# Side-chain changes in a nanobody against BamE

The nanobody covered a patch of β-strands and an adjoining loop on BamE, a bacterial outer membrane protein assembly factor. This surface mixed aliphatic side chains with small polar ones. All structures and binding outcomes described here were computed rather than measured.

Target sequence: MRFTTLCLALSAFVLLACGPPSKHDILSKAETITTKSELEAELGSPSERSKLGPIETWTYQAKDGEVTFLITGDVVRLQATD

Starting nanobody: EVQLLESGGGLVQPGGSLRLSCAASGFIDRYTLMSWVRQAPGKGPEWVSGILVVNGDTYYAASVKGRFTISRDNSKNTLYLQMNSLRAEDTAVYYCARVSVKNGDIDTAPRGQGTLVTVSS

The two are predicted to dock like this:
Amino acid sequence: MRFTTLCLALSAFVLLACGPPSKHDILSKAETITTKSELEAELGSPSERSKLGPIETWTYQAKDGEVTFLITGDVVRLQATD
Amino acid sequence: EVQLLESGGGLVQPGGSLRLSCAASGFIDRYTLMSWVRQAPGKGPEWVSGILVVNGDTYYAASVKGRFTISRDNSKNTLYLQMNSLRAEDTAVYYCARVSVKNGDIDTAPRGQGTLVTVSS
Repeated sequence: MRFTTLCLALSAFVLLACGPPSKHDILSKAETITTKSELEAELGSPSERSKLGPIETWTYQAKDGEVTFLITGDVVRLQATD
Repeated sequence: EVQLLESGGGLVQPGGSLRLSCAASGFIDRYTLMSWVRQAPGKGPEWVSGILVVNGDTYYAASVKGRFTISRDNSKNTLYLQMNSLRAEDTAVYYCARVSVKNGDIDTAPRGQGTLVTVSS
């Protein structure tokens, strides 16, 4: 199979496209997401997590600030930006 | 500037009820979790309950769920905490706090001077 290098190059291309996302990019990707698992699958692990009683907050770093998600019972409830 | 003024604290017997009020003035951002935070003697602050300004959803710490009810006046000037089935471990100074979803930190959230609740037989 001659395309092993091509598959690796596609993987490297995906990584090379990755300057930190804007707040807008994060919010757009999250627009249809309703669960914690979907959020992590789409955006990866957050830069910071915190917990306040039944509430989790996940903070993602963006090139122009931060986006914070409020999560309860595995459901994404609210998206906030600085 | 936002000003917060708690009231309604007092001495009550175990099993009793008490209603706390918080008069709030100034701009309240839609991403605010208006909260009650309590601090017992010798302990750090503990978040008790919150209501999201944007949609009115309510949240409770496990230690108070089923006993306490948070509400907000539709005129948007007053936050309430109805406390039922009070226990000695509920003794604390209760603060009204503006917890930002962006910050998430109760230690730095703006809050009032507090109102003392003492539950003692």

Numbering is sequential along each chain and follows no antibody scheme. In the starting model, the binder's framework residue W47 lay against target L52, G53 and P54. From CDR1, Y31 met target A80 and L33 met target I55, while Y59 of CDR2 covered target I55 and T72. In CDR3, V101 rested on target L70, and K102 lay against target A80 and hydrogen-bonded to the backbone of target T81.

Each variant was made from the incumbent, the best design up to that point, and compared with it. All mutations were in the binder.

## 1. K102H

In a word, the prediction for K102H was worse, and by a wide margin. The CDR3 lysine had touched target A80 and bonded to the backbone of target T81, whereas the histidine variant could not be placed reliably. A shorter, stiffer side chain may have been unable to keep those contacts in this background. The starting design remained the incumbent.

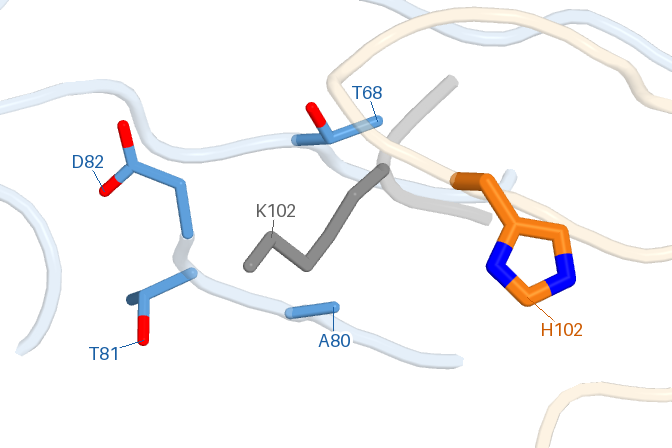
K102H, with the old side chain in gray, the new one in orange and target T68, A80, T81 and D82 in blue. Here and below, any dashes link polar atoms that lie close in one sampled model; the text goes by what most predictions agree on, which may be fewer bonds.

## 2. Y31S

What Y31S produced was far weaker predicted binding. The CDR1 tyrosine had rested on target A80, and with serine the model found no dependable binding mode. Serine was probably too small to cover the surface left by the ring. The mutation was dropped.

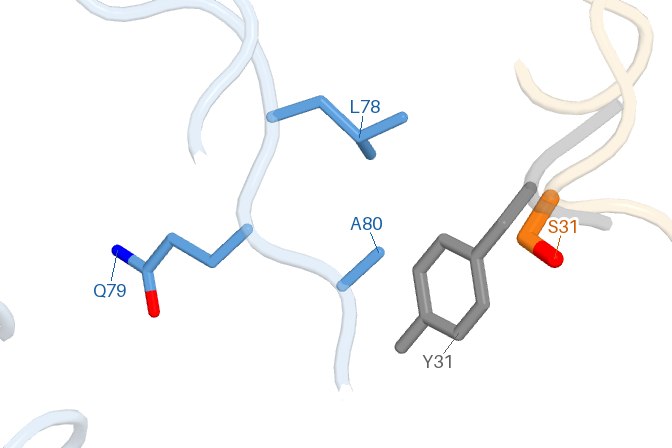
Y31S near target L78, Q79 and A80, with the variant laid onto the earlier design's pose.

## 3. V101I and K102H

The expected effect of V101I with K102H on affinity was strongly detrimental. These CDR3 neighbors had engaged target L70, A80 and T81, but the variant's placement was uncertain. The result resembled that of K102H alone, so isoleucine evidently did not rescue it. The pair was not kept.

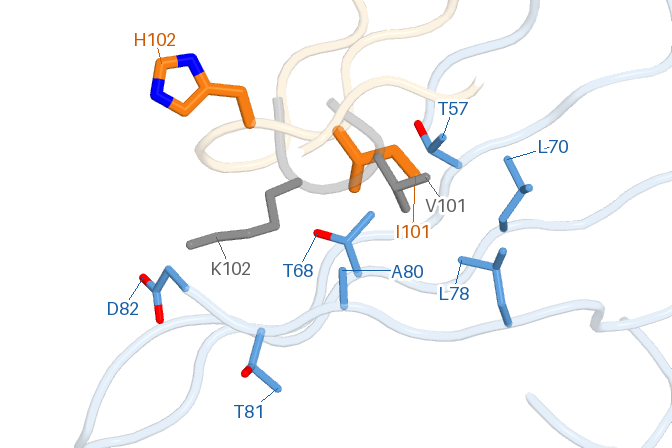
V101I and K102H among target T57, T68, L70, A80 and T81.

## 4. Y59H

Set against the incumbent, the Y59H variant was inferior in predicted binding. The CDR2 tyrosine had covered target I55 and T72, and histidine left the complex poorly defined. Its smaller, more polar ring may have been a poorer partner for their methyl groups. Tyrosine stayed.

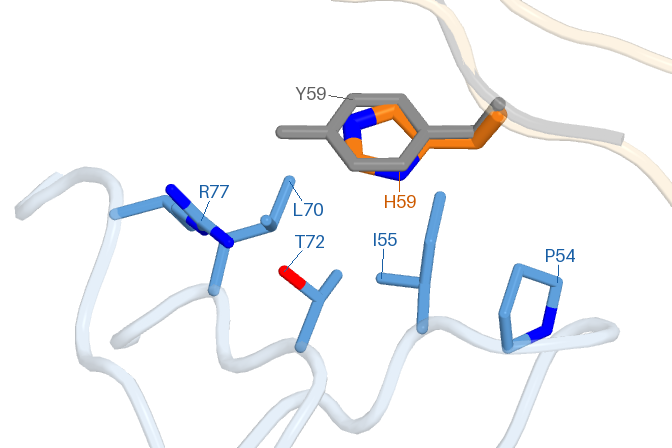
Y59H near target P54, I55 and T72, with the variant laid onto the earlier design's pose.

## 5. Y31E

Much weaker binding was computed for Y31E. No trustworthy geometry emerged to show what replaced the ring's contact with target A80. A carboxylate is costly to strip of water, which may have made glutamate unsuitable beside a nonpolar side chain. The starting design stood.

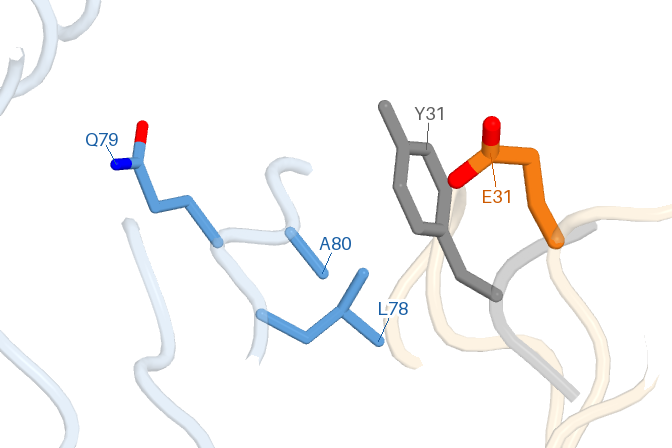
Y31E near target L78, Q79 and A80, with the variant laid onto the earlier design's pose.

## 6. V101I

The one-word prediction for V101I on its own was better. Valine and isoleucine both rested on target L70, so the contacts alone did not explain the gain. The extra carbon may have filled the space between CDR3 and the strand more closely. This variant became the incumbent.

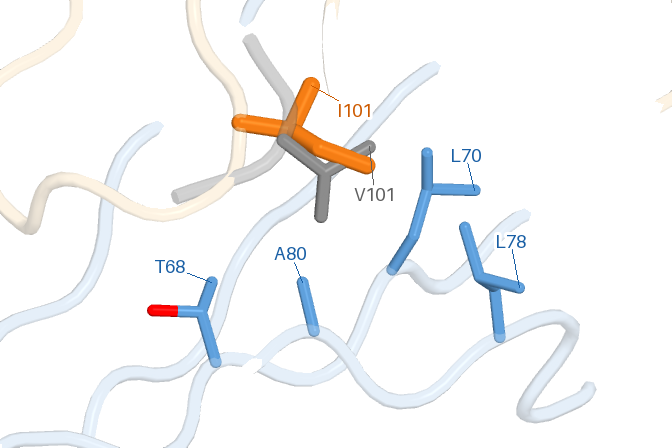
V101I beside target T68, L70, L78 and A80.

## 7. V54L, I101T and D105N

Together, V54L, I101T and D105N produced far weaker modelled binding. In the incumbent, V54 of CDR2 had met target L78 and I101 had met target L70, while D105 of CDR3 had no consistent partner. The variant could not be positioned with confidence. Putting a hydroxyl against target L70 was one plausible cost, but no mutation could be singled out, and none was kept.

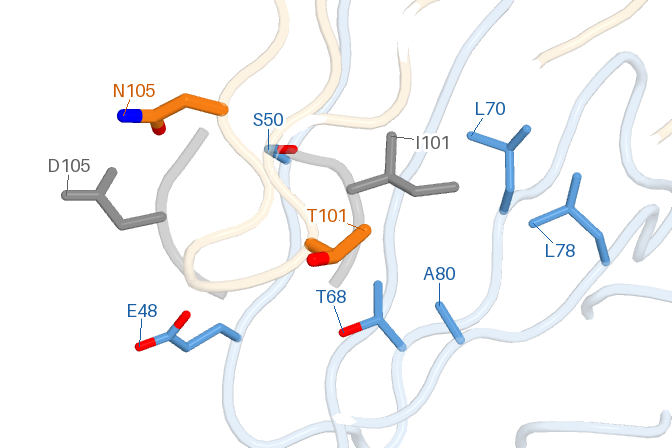
I101T and D105N with target E48, S50, L70 and L78.

## 8. G104L and I106M

The predicted effect of G104L with I106M on affinity was beneficial. In CDR3, G104 had only grazed target S50, whereas leucine spread across target S50, K51, L52, I55, E56 and T57. M106 lay on target L52 as isoleucine had, and binder I101 gained a backbone hydrogen bond to target T57.

Leucine's coverage of the strands flanking the target loop seemed the likelier cause, although neither mutation was tested alone. Both joined I101 in the new incumbent.

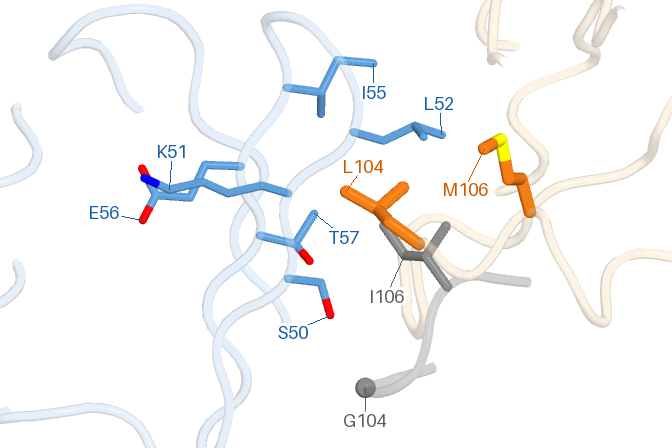
G104L and I106M with target S50, K51, L52, I55, E56 and T57, the old binder laid onto the new pose.

## 9. I101V

Compared with the incumbent, the I101V variant was about equal in predicted binding. Valine still met target L70. The backbone hydrogen bond to target T57 disappeared, while binder N103 formed one to target S50. Isoleucine's extra carbon apparently mattered less once L104 and M106 were present. The incumbent kept I101.

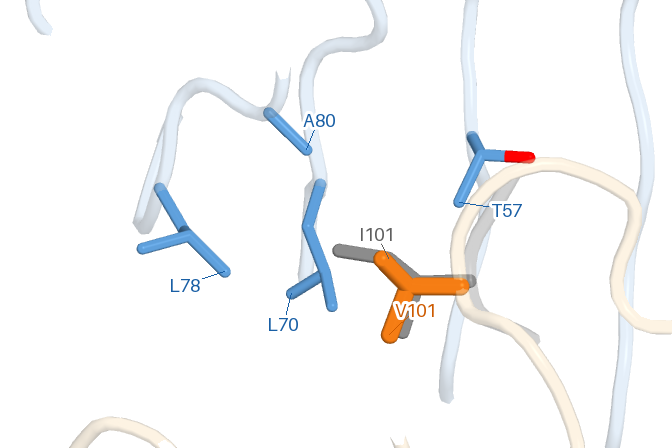
I101V beside target T57, L70, L78 and A80.

## 10. Y31F

Essentially unaltered binding was computed for Y31F. Tyrosine by now covered target L78 as well as A80, and phenylalanine did the same. This suggested that the ring supplied the useful contact and the hydroxyl added little. Y31 was retained.

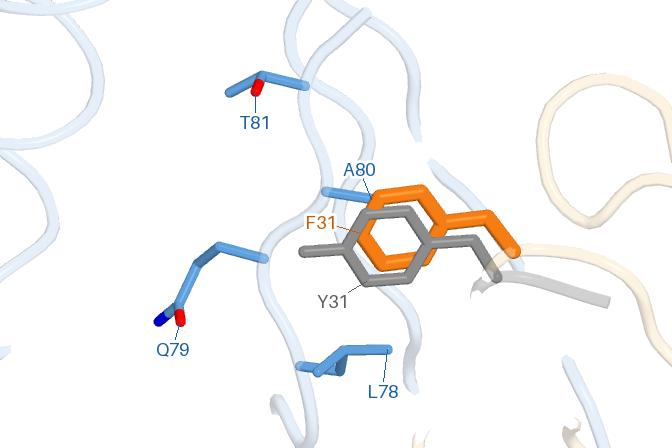
Y31F beside target L78, Q79, A80 and T81.

## 11. Y31V, Y59V and I101Y

In short, the prediction for Y31V, Y59V and I101Y was far worse. V31 lost target L78 and scarcely reached A80, and V59 kept target I55 and T72 but lost P54. Y101 extended from target L70 to L78 and A80, while binder W47 picked up target I55 and binder L52 settled on target L70. The added contacts may not have repaid the loss of the original rings, or Y101 may itself have fitted poorly. The incumbent held.

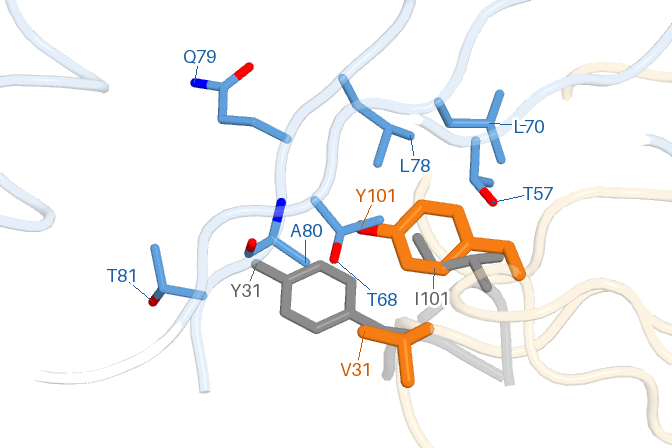
I101Y and Y31V among target T57, L70, L78 and A80.

## 12. Y31D, L52Y and Y59F

What Y31D, L52Y and Y59F produced was much weaker predicted binding. D31 gave up target L78 and A80 and only brushed T81. In CDR2, binder L52 had lightly touched target L70 and L78; tyrosine lay against L78, and binder V54 lost its own contact there. F59 exchanged target P54 for L70. Both the charge at position 31 and crowding by Y52 were plausible causes. None of the mutations was carried forward.

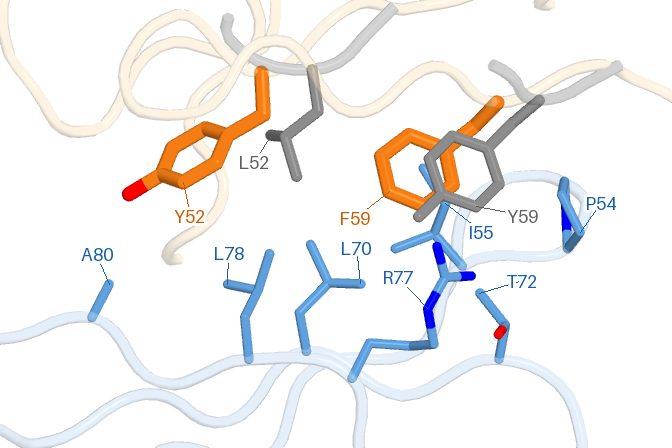
Y59F and L52Y among target P54, I55, L70, T72 and L78.

## 13. L52Y, I101T and L104H

The expected effect of L52Y, I101T and L104H on affinity was severely detrimental. The model gave no reliable arrangement, so the new contacts were unknown. The variant put polar side chains where I101 had met target L70 and where L104 had spanned the strands around target I55, and it added bulk at binder position 52. Any of these could have contributed, and all were discarded.

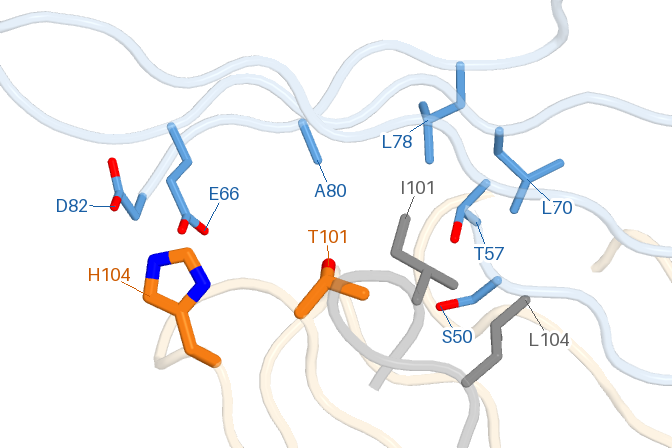
L104H and I101T near target S50, T57, L70 and L78, with the variant laid onto the earlier design's pose.

## 14. L52Y and L104Q

Against the incumbent, the variant with L52Y and L104Q was far inferior in modelled binding. Q104 hydrogen-bonded to target S50 and touched target L52, but the rest of leucine's broad footprint was gone. Y52 rested on target L70, and gains elsewhere included a salt bridge from binder K102 to target E66.

The new polar bonds may have been a poor trade for nonpolar burial, though Y52, also present in variants 12 and 13, could have been responsible. The incumbent was unchanged.

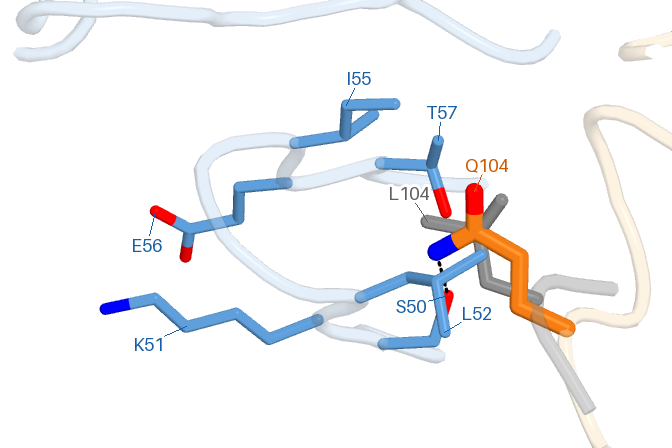
L104Q beside target S50, K51, L52, I55, E56 and T57.

## 15. Y59I and I101T

Weaker binding was computed for Y59I with I101T. I59 held target I55 and T72 but no longer reached P54, and T101 stayed on target L70 without the backbone bond to target T57. Among other shifts, binder W47 lost target G53 and gained I55. Thinner coverage of the target loop or added polarity beside target L70 could have explained the decline. Neither mutation was kept.

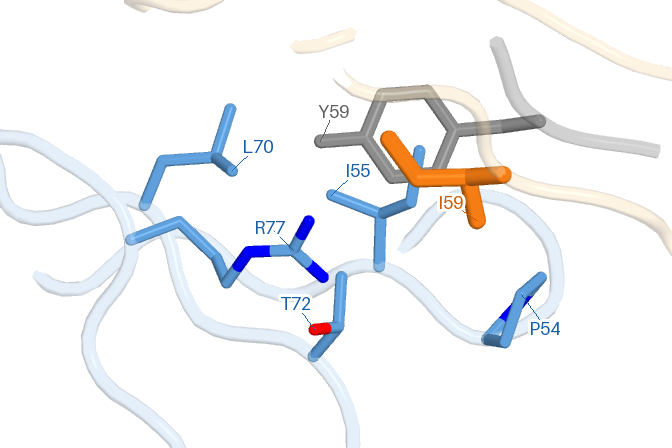
Y59I beside target P54, I55, L70 and T72.

## 16. L52S and V99K

Reduced to a word, the prediction for L52S with V99K was worse. S52 kept only a glancing contact with target L78, while K99 in CDR3 lay against target L52, which valine had hardly reached. Despite some new contacts elsewhere, binder Y31 lost target L78, Y59 lost target P54, and I101 lost its backbone bond to target T57. Such scattered changes suggested that the nanobody had shifted on the surface. The incumbent stayed.

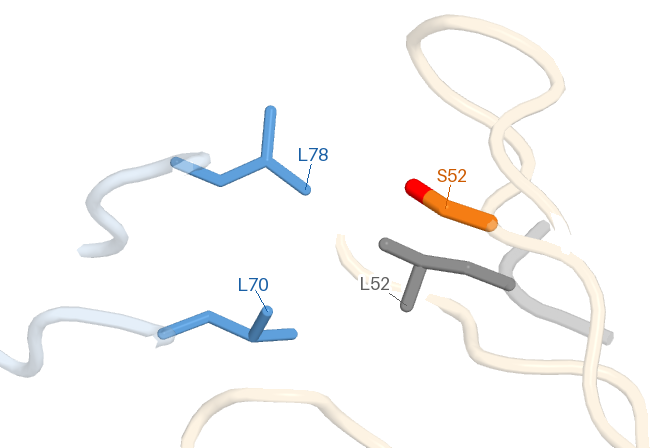
L52S beside target L70 and L78.

## 17. Y31N and L52I

Y31N and L52I together produced roughly unaltered predicted binding. N31 traded the ring's contacts with target L78 and A80 for a hydrogen bond to the backbone of target T81. I52 sat against target L70, which leucine had only grazed, and binder W47 gained target I55. These gains may have offset the missing ring, though their shares could not be separated. The variant was not adopted.

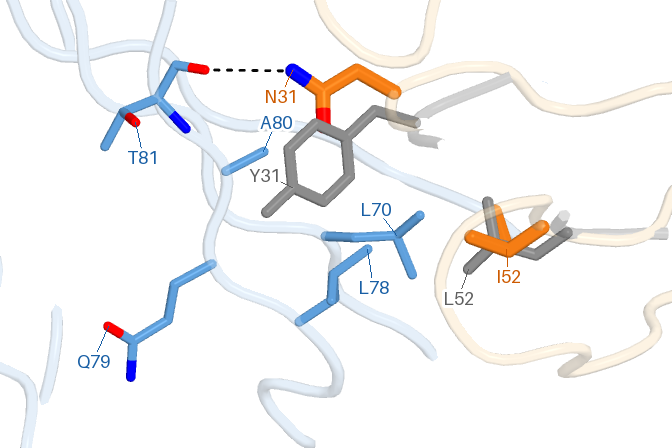
Y31N and L52I among target L70, L78, A80 and T81.

## 18. L52V, I101V and K102H

The predicted effect of L52V, I101V and K102H on affinity was beneficial. In the incumbent, K102 had only skimmed target T59, T68, T81 and D82. H102 nestled against target T68, A80, T81 and D82, with a hydrogen bond to T68 and a backbone hydrogen bond to T59. Binder L104 also gained a backbone bond to target S50. V52 remained at the margin of target L70 and L78, and V101 kept target L70 but lost the bond to T57.

The contacts pointed to histidine, but it was not isolated in this background. Its contrast with variants 1 and 3 suggested that L104 and M106, or the smaller V52, let CDR3 sit in a way that accommodated the ring. All three mutations were carried forward.

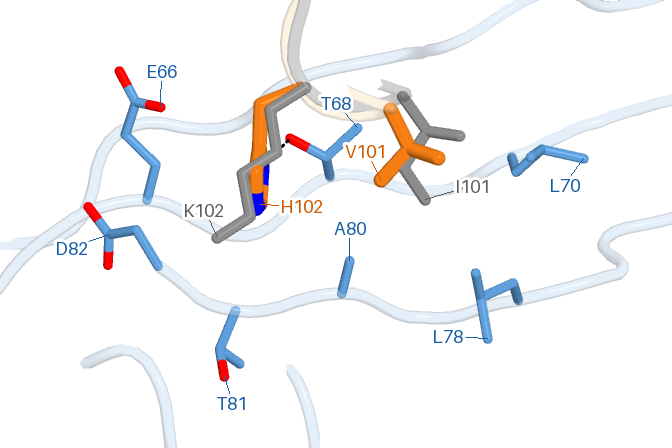
K102H and I101V among target T68, L70, A80, T81 and D82.

## The best design

Variant 18 was the best overall, with far better predicted binding than the start and a confidently modelled interface. It carried L52V, K102H, G104L and I106M, position 101 having returned to valine.

Final sequence: EVQLLESGGGLVQPGGSLRLSCAASGFIDRYTLMSWVRQAPGKGPEWVSGIVVVNGDTYYAASVKGRFTISRDNSKNTLYLQMNSLRAEDTAVYYCARVSVHNLDMDTAPRGQGTLVTVSS

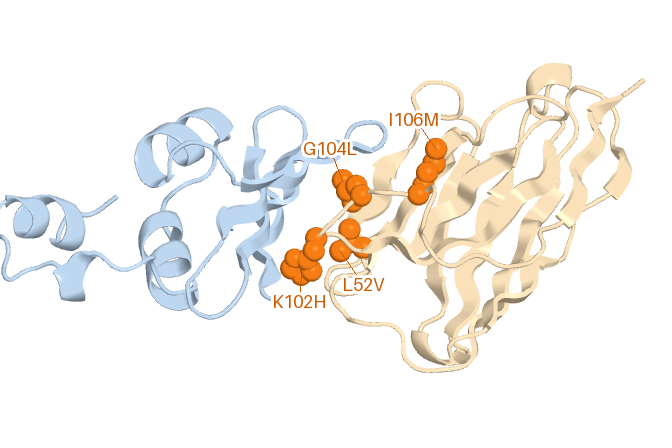
The whole final complex, with BamE in pale blue, the nanobody in pale orange and the side chains that differ from the start as orange spheres.

## What BamE wanted from a binder

The predictions favored broad nonpolar coverage of the strands, supported by hydrogen bonds. In CDR3, that meant leucine at 104 across the strands carrying target S50 and T57, methionine at 106 on target L52, and valine or isoleucine at 101 on target L70. Histidine at 102 suited the patch around target T68 and T81 in the final background, but was strongly disfavored in the starting one.

Outside CDR3, the predictions favored tyrosine at binder position 59 over target P54, I55 and T72. Position 31 did equally well with tyrosine or phenylalanine over target L78 and A80, and tolerated asparagine alongside L52I. The better designs kept binder position 52 aliphatic. Binder L33, W47 and V54 completed the nonpolar surface, although none was tested alone.

The clearest things to avoid, on these predictions, were serine or glutamate at 31 and histidine at 59. Tyrosine at 52, threonine at 101, aliphatic residues at 59 and polar residues at 104 appeared only in losing combinations, so the case against each was less direct. New contacts, even a salt bridge, did not ensure better predicted binding when established packing was lost in the same variant.